Student: How does a binder grip a site that mixes aromatic and aliphatic side chains with charges of both signs? The target is PTS sugar transporter subunit IIB from Lactobacillus: MRVLLSCGGKMSSSQLAEYIEDAAKKRNIDDIKVDATSIDAIEDDIQNANYDLVLLAPQVSYRADYIRKEYLDSKNIPLKLIKGSLYNPIHANELLDDIIKFKEKGEEQK

The starting design is an 81-residue minibinder: SEAEEKANRLLELAKKGDDEEAAKLLTEIRKLPGKKQDEFFDKLAEKAQQPGAEPMVDVLKRVARDNGMEDLAFFFEEVLN

The predicted pose of the binder on its target:
């Protein structure tokens, strides 16, 4: 499963992606990859790679509807908004749980 | 600035409880290029941090929710609150 994580232009998005992947490794989960991007690059990243899930930082959540309609719905890619309280490396395991829950729901529906 | 003027207008409409005009303005802002949206929401967030803005943010959450703007309702709840 390949996840695209977007930030609001802050440096912490690549750290958060790394912390989520590290949390997955600790739990022996080896099929989750998290790439970090910026709000300026996200549209190109969606078009140039195959992602299964997009996560948006709360600071740029106002862009979610546009990103879904213009880039994700045609590819049937879901977008999830990250709660402000969870947008922190300390909460990497909670974010990973959300990713796993999404992955399990997708497997049940298909 | 254009972004500041729109942010002031949106907060004024929220203060008056003019849900229809606030929804129209939010609809216009959502049609802007992403960079222009970034400028607006940065200014709105700045102004929403001022004391006494909480009731206006509550109105904006209601307006966004009532008009199916779930991404904006989320932003107002998670970032401006």
């Amino acid at each position: 499963m390949r996840v695209l994580l977007s930030c609001g232009g802050k440096m912490s998005s690549s750290q958060l992606a790394e912390y989520i992947e590290d949390a997955a490794k600790k739990r022996n989960i080896d099929d989750i990859k998290v790439d970090a991007t910026s709000i300026d690059a996200i549209e190109d990243d969606i078009q140039n790679a195959n992602y299964d899930l997009v996560l948006l930082a709360p600071q740029v959540s106002y862009r979610a509807d546009y990103i879904r309609k213009e880039y994700l719905d045609s590819k049937n890619i879901p977008l999830k908004l990250i709660k402000g309280s969870l947008y922190n490396p300390i909460h990497a395991n909670e974010l990973l749980d959300d990713i796993i829950k999404f992955k399990e729901k997708g497997e049940e529906q298909k | 600035s254009e972004a500041e003027e729109k942010a002031n207008r949106l907060l004024e409409l929220a203060k008056k409880g003019d849900d229809e005009e606030a929804a129209k303005l939010l609809t216009e802002i959502r049609k802007l290029p992403g960079k222009k949206q970034d400028e607006f929401f940065d200014k709105l967030a700045e102004k929403a941090q001022q004391p006494g803005a909480e009731p206006m943010v509550d109105v904006l959450k209601r307006v966004a929710r009532d008009n199916g703007m779930e991404d904006l309702a989320f932003f107002f709840e998670e970032v401006l609150n």

Tutor: It has to cover nonpolar surface while leaving charged groups with water or a partner. Every structure and outcome here is a model's prediction, untested by any assay.

Student: Would Q37→K/D66→E/F74→E in the binder be a gain or a loss for binding?

Tutor: A large predicted loss. In the starting design, Q37 rests on target Y62, D66 has no steady contact, and F74 lies against target P58, S61, L81, I82 and K83. The mutant has no reliable pose, plausibly because a carboxylate suits that largely nonpolar patch poorly.

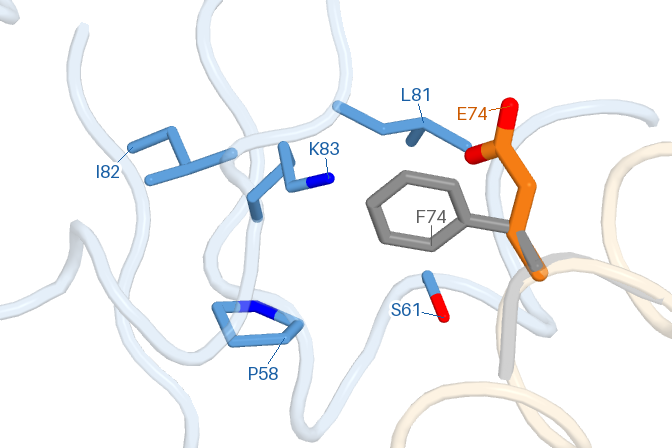
F74→E overlaid on the earlier pose, old side chain gray and new orange, with target P58, S61, L81, I82 and K83 in blue. Dashes in these pictures mark polar contacts in a single prediction; some don't hold up in repeat predictions, and the text doesn't count them.

Student: What's the likely effect of R30→Y/Q37→E/F74→K?

Tutor: Likely a large loss, with no dependable placement. Tyrosine cannot keep R30's salt bridge to target D65, and a positive charge at binder position 74 may fit no better than a negative one.

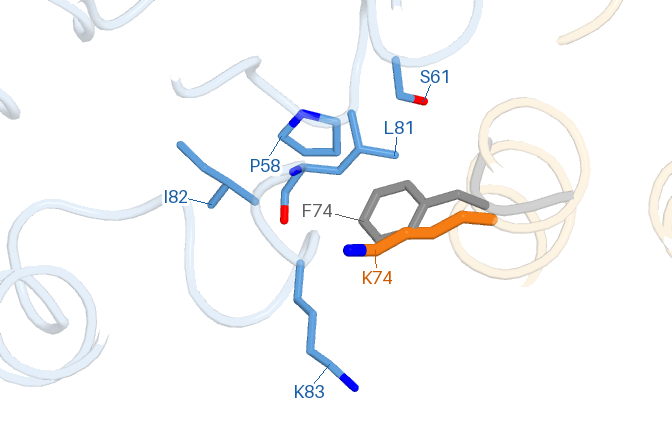
F74→K overlaid on the earlier pose, with target P58, L81 and K83.

Student: Would F41→M/D71→L/V79→F be expected to raise or lower binding?

Tutor: Lower it sharply, most likely. Originally F41 meets target Y62, D71 hydrogen-bonds to the backbone of target D65, and V79 touches target P58. All three replacements are hydrophobic, yet no clear pose emerges, suggesting that greasiness alone is insufficient.

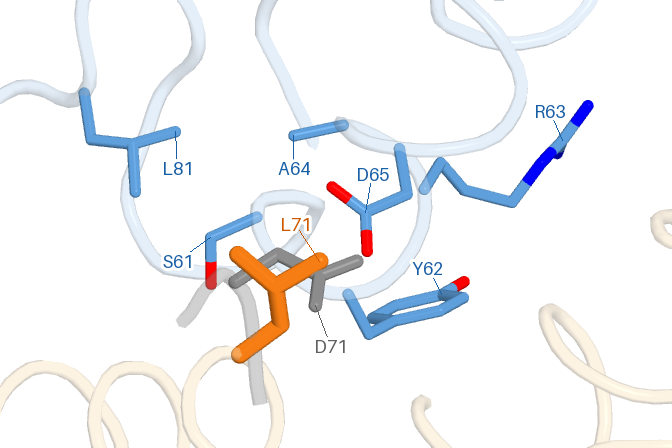
D71→L with target S61, A64 and D65.

Student: Will L72→F/F74→N/F75→H let the binder engage more strongly?

Tutor: No, far less strongly, by prediction. L72 and F75 both sit against target Y62. The mutant cannot be placed with confidence, perhaps because asparagine and histidine make the contact face of binder helix 5 too polar.

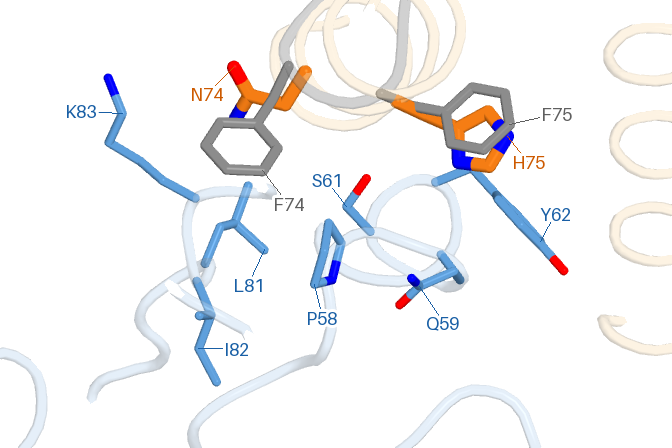
F74→N/F75→H overlaid on the earlier pose, with target P58, Y62 and L81.

Student: Is R62→E/D71→E/F74→E a gain or a loss?

Tutor: A large computed loss, leaving the pose uncertain. Binder R62 has no steady partner, so suspicion falls on lengthening D71 beside target A64 and D65, and on again replacing F74's ring with a charge.

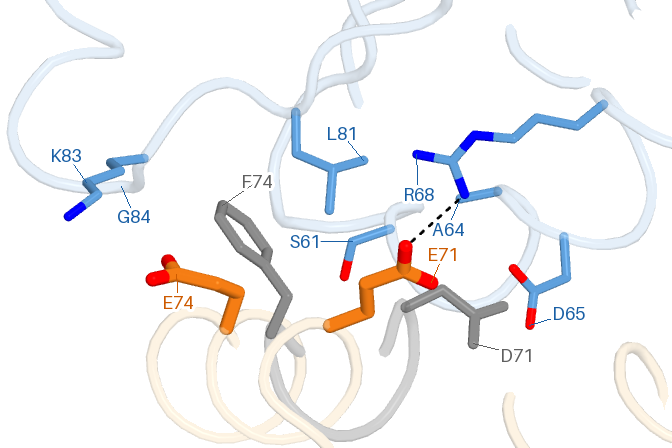
D71→E/F74→E with target S61, D65 and L81.

Student: What's the likely effect of G34→V/Q37→V/D71→S?

Tutor: Likely no real change, so the starting design remains the current lead. V34 trades glycine's backbone hydrogen bond to target R63 for packing against target R63 and Y66, while V37 still meets target Y62. S71 gives up aspartate's packing but hydrogen-bonds to target D65 and R68, and binder R30 stops packing against D65. These exchanges may cancel.

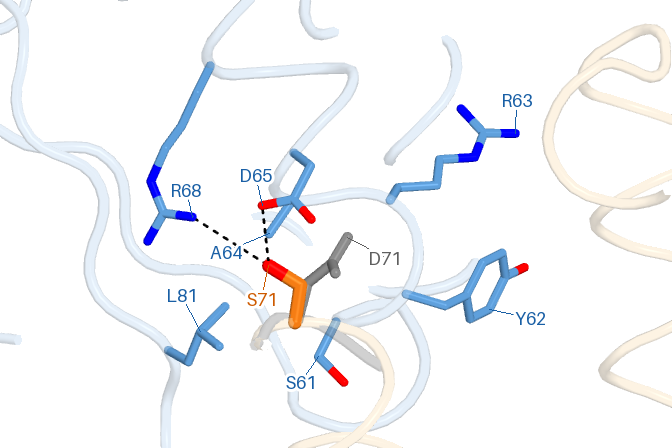
D71→S with target A64, D65 and R68.

Student: Relative to the current lead, would G34→P/D71→A/L72→Q raise or lower binding?

Tutor: Raise it, the model predicts, and this mutant becomes the current lead. Proline's ring settles against target R63 and Y66, replacing glycine's hydrogen bond. A71 and Q72 only graze the target, and R30 loses its packing against target D65. Binder F75 gains a backbone hydrogen bond to target S61, although binder K35 now approaches the like-charged R63. The new packing and hydrogen bond may outweigh the losses, but no single mutation can be credited.

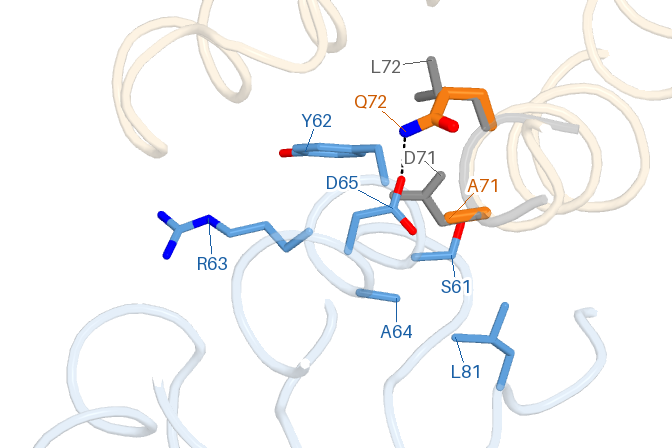
D71→A/L72→Q with target S61, Y62 and D65.

Student: Will V59→T/E78→L/N81→Q make it engage more strongly?

Tutor: No, about as strongly in the model, so these are not kept. L78 leaves glutamate's contacts with target K83 and G84 for target P58 and Q59. Binder Q81 reaches G84, A71 gains a backbone hydrogen bond to target S61, and T59 makes no steady contact. Meanwhile binder F74 and V79 lose P58, so packing seems redistributed rather than added.

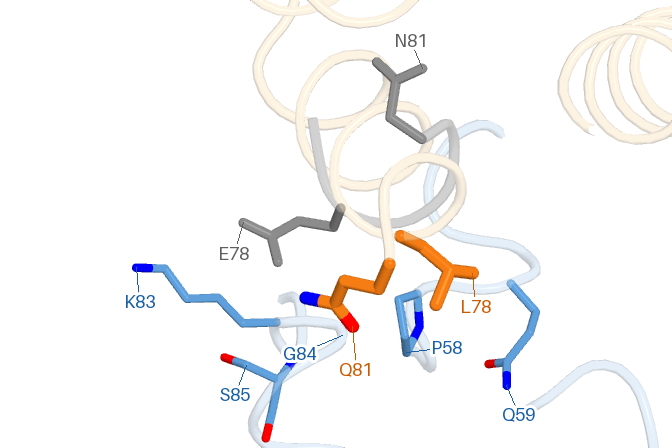
E78→L/N81→Q with target P58, Q59 and G84.

Student: Would F41→A/A53→M/E78→L be a gain or a loss?

Tutor: A large predicted loss, without a trustworthy pose. A53 has no steady contact and E78→L is tolerated in the previous mutant, so the likeliest cause is removing F41's ring from target Y62.

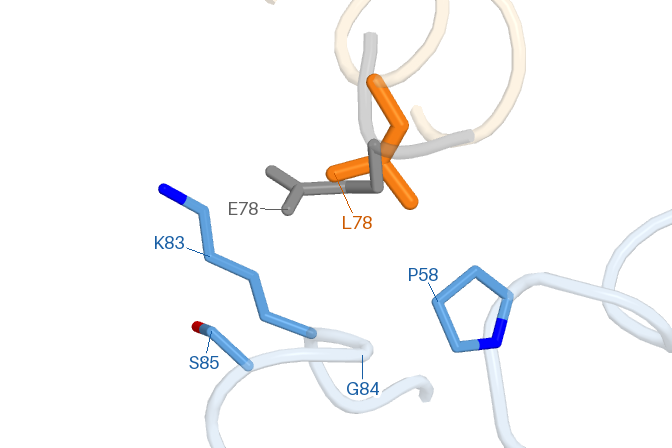
E78→L with target P58, K83 and G84.

Student: What should I expect from R30→K/F41→S/A71→N?

Tutor: Likely a large loss, with no settled pose. Lysine preserves R30's charge near target D65, and asparagine enlarges the lightly touching A71. Small, polar serine probably cannot replace F41 against target Y62.

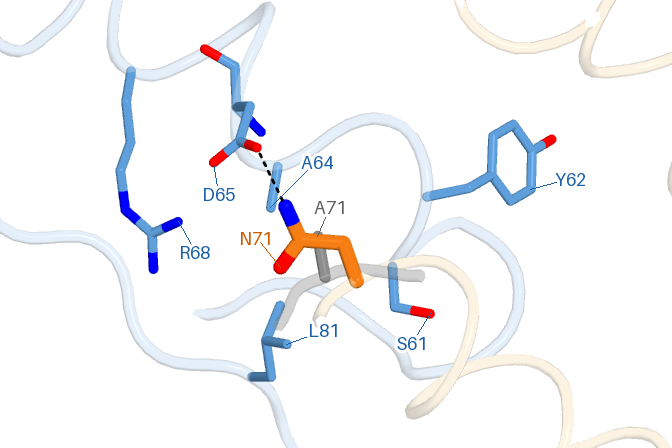
A71→N with target S61, A64 and D65.

Student: Should R30→Q/F75→H/E78→Q raise or lower binding?

Tutor: Lower it, most likely. Neutral Q30 loses the salt bridge and only brushes target D65, while Q78 keeps glutamate's contacts. H75 still meets target Y62 and hydrogen-bonds to target S61 and the P58 backbone, but loses phenylalanine's packing against target Q59. Those polar bonds apparently do not repay the losses.

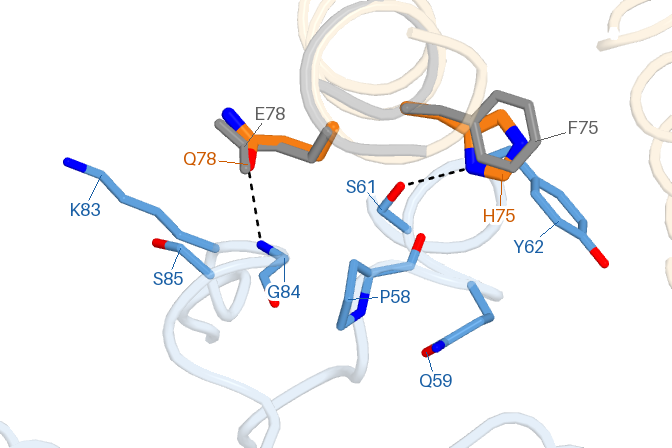
F75→H/E78→Q with target P58, S61, Y62 and G84.

Student: Will Q49→R/A71→D/F74→V let the binder engage more strongly?

Tutor: Yes, more strongly by prediction, making this the current lead. V74 retains contact with target P58, S61 and L81, though not I82, so a smaller hydrophobe seems sufficient. The restored D71 makes a backbone hydrogen bond to S61, and R30 packs against target D65 again. Binder E78 moves from target K83 and G84 to P58 and Q59, hydrogen-bonding to the latter, while binder V79 leaves P58. Position 49 has no steady contact before or after. Which mutation brings the gain is unresolved.

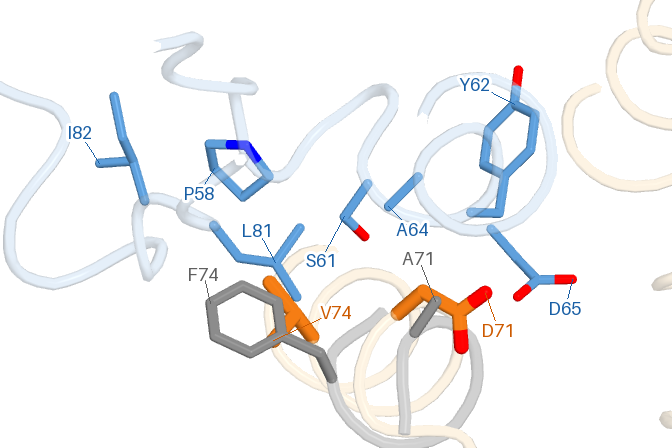
F74→V/A71→D with target P58, S61, D65 and L81.

Student: Is F41→T/R65→F/F75→N a gain or a loss?

Tutor: A large modelled loss, with no convincing pose. Both phenylalanines touching target Y62 become small and polar. The new ring, at a binder position lacking steady contact, apparently cannot compensate.

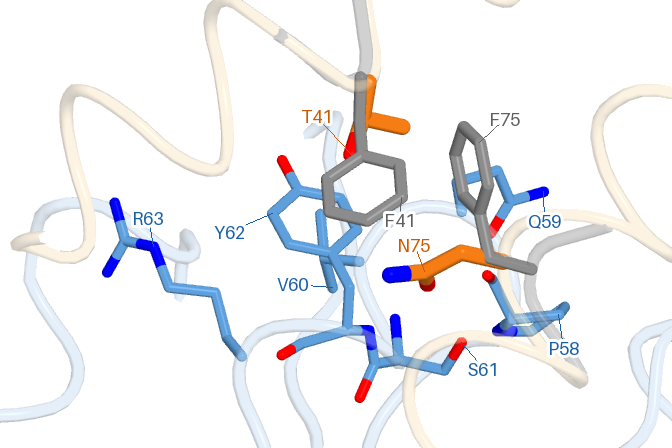
F75→N/F41→T overlaid on the earlier pose, with target Q59, S61 and Y62.

Student: What's the likely effect of R30→K/D38→A/F41→E?

Tutor: Likely a large loss, and the placement becomes uncertain. Alanine cannot make D38's hydrogen bond to target Y62 or its salt bridge to target R63. Glutamate also puts a charge where F41 covers that tyrosine, which is probably costly.

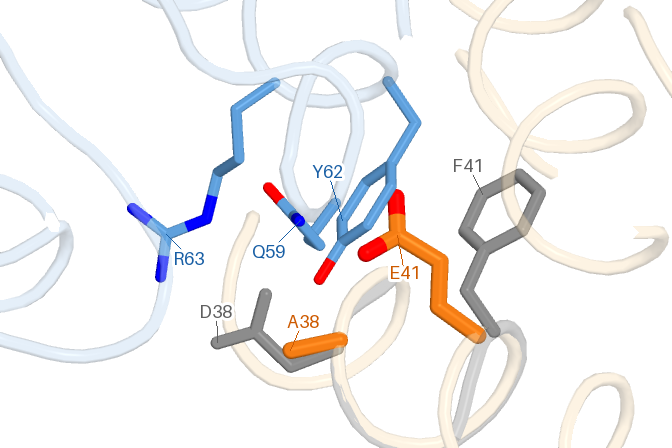
D38→A/F41→E overlaid on the earlier pose, with target Q59, Y62 and R63.

Student: Would D71→Y/V74→Q/E78→N be expected to raise or lower binding?

Tutor: Lower it greatly, most likely. Y71 adds packing against target A64, D65 and L81 and a hydrogen bond to target R68. But Q74 loses target P58 and S61, and the shorter N78 loses target Q59. Binder K35's salt bridge to target D40 also goes, as does R30's packing. Extra contacts at one position seem unable to offset losses across the interface.

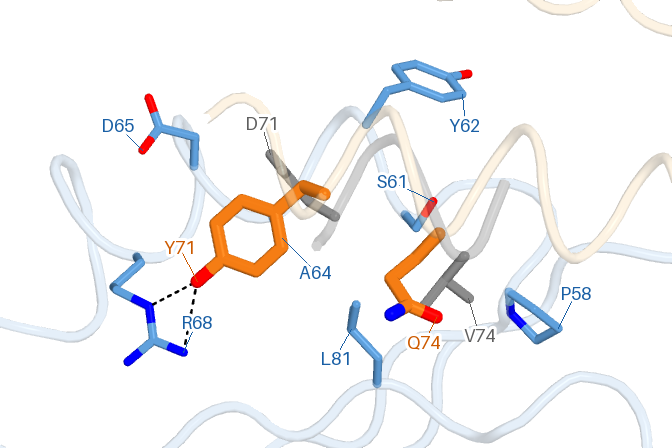
D71→Y/V74→Q with target P58, D65, R68 and L81.

Student: Will R30→Q/P34→Q/D38→Q strengthen engagement?

Tutor: No, it is predicted to be far weaker, with no reliable pose. Neutral glutamines cannot form the salt bridges to target D65 and R63, and a flexible side chain may substitute poorly for proline against target R63 and Y66.

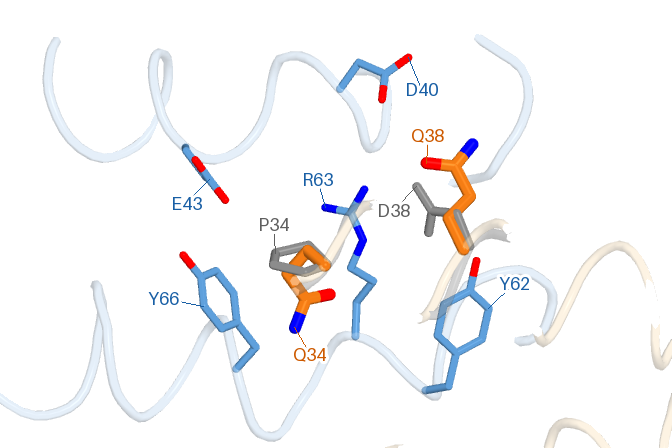
P34→Q/D38→Q overlaid on the earlier pose, with target Y62, R63 and Y66.

Student: Which design comes out best overall?

Tutor: The one carrying G34→P/Q49→R/L72→Q/F74→V, predicted to bind far better than the start: SEAEEKANRLLELAKKGDDEEAAKLLTEIRKLPPKKQDEFFDKLAEKARQPGAEPMVDVLKRVARDNGMEDQAVFFEEVLN

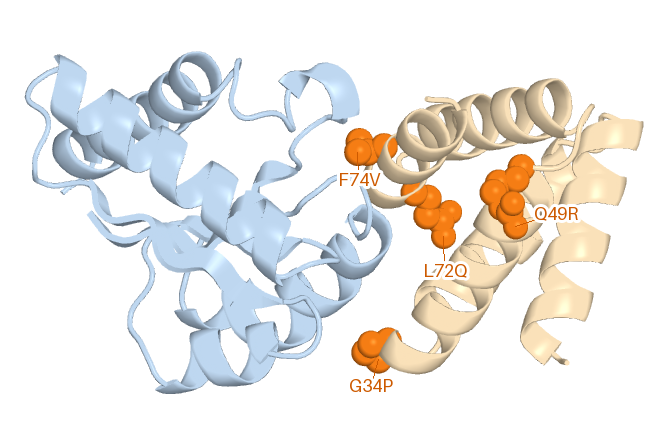
The final complex, target pale blue and binder pale orange, with side chains that differ from the start as orange spheres.

Student: So what does this target want from a binder?

Tutor: Since the mutations come in groups, each preference is an inference. The predictions favor phenylalanines at binder positions 41 and 75 against target Y62, and a hydrophobe at 74, where valine suffices, against target P58 and L81. Around that core, they favor R30 paired with target D65, D38 bonded to target Y62 and R63, compact P34 against target R63 and Y66, and E78 reaching target Q59, though 78 can tolerate leucine.

They disfavor charged or polar replacements at binder positions 41, 74 and 75, and removing the charges at 30 and 38. Position 71 accepts aspartate, alanine or serine, whereas leucine, glutamate, asparagine and tyrosine appear there only in mutants predicted to bind much more weakly.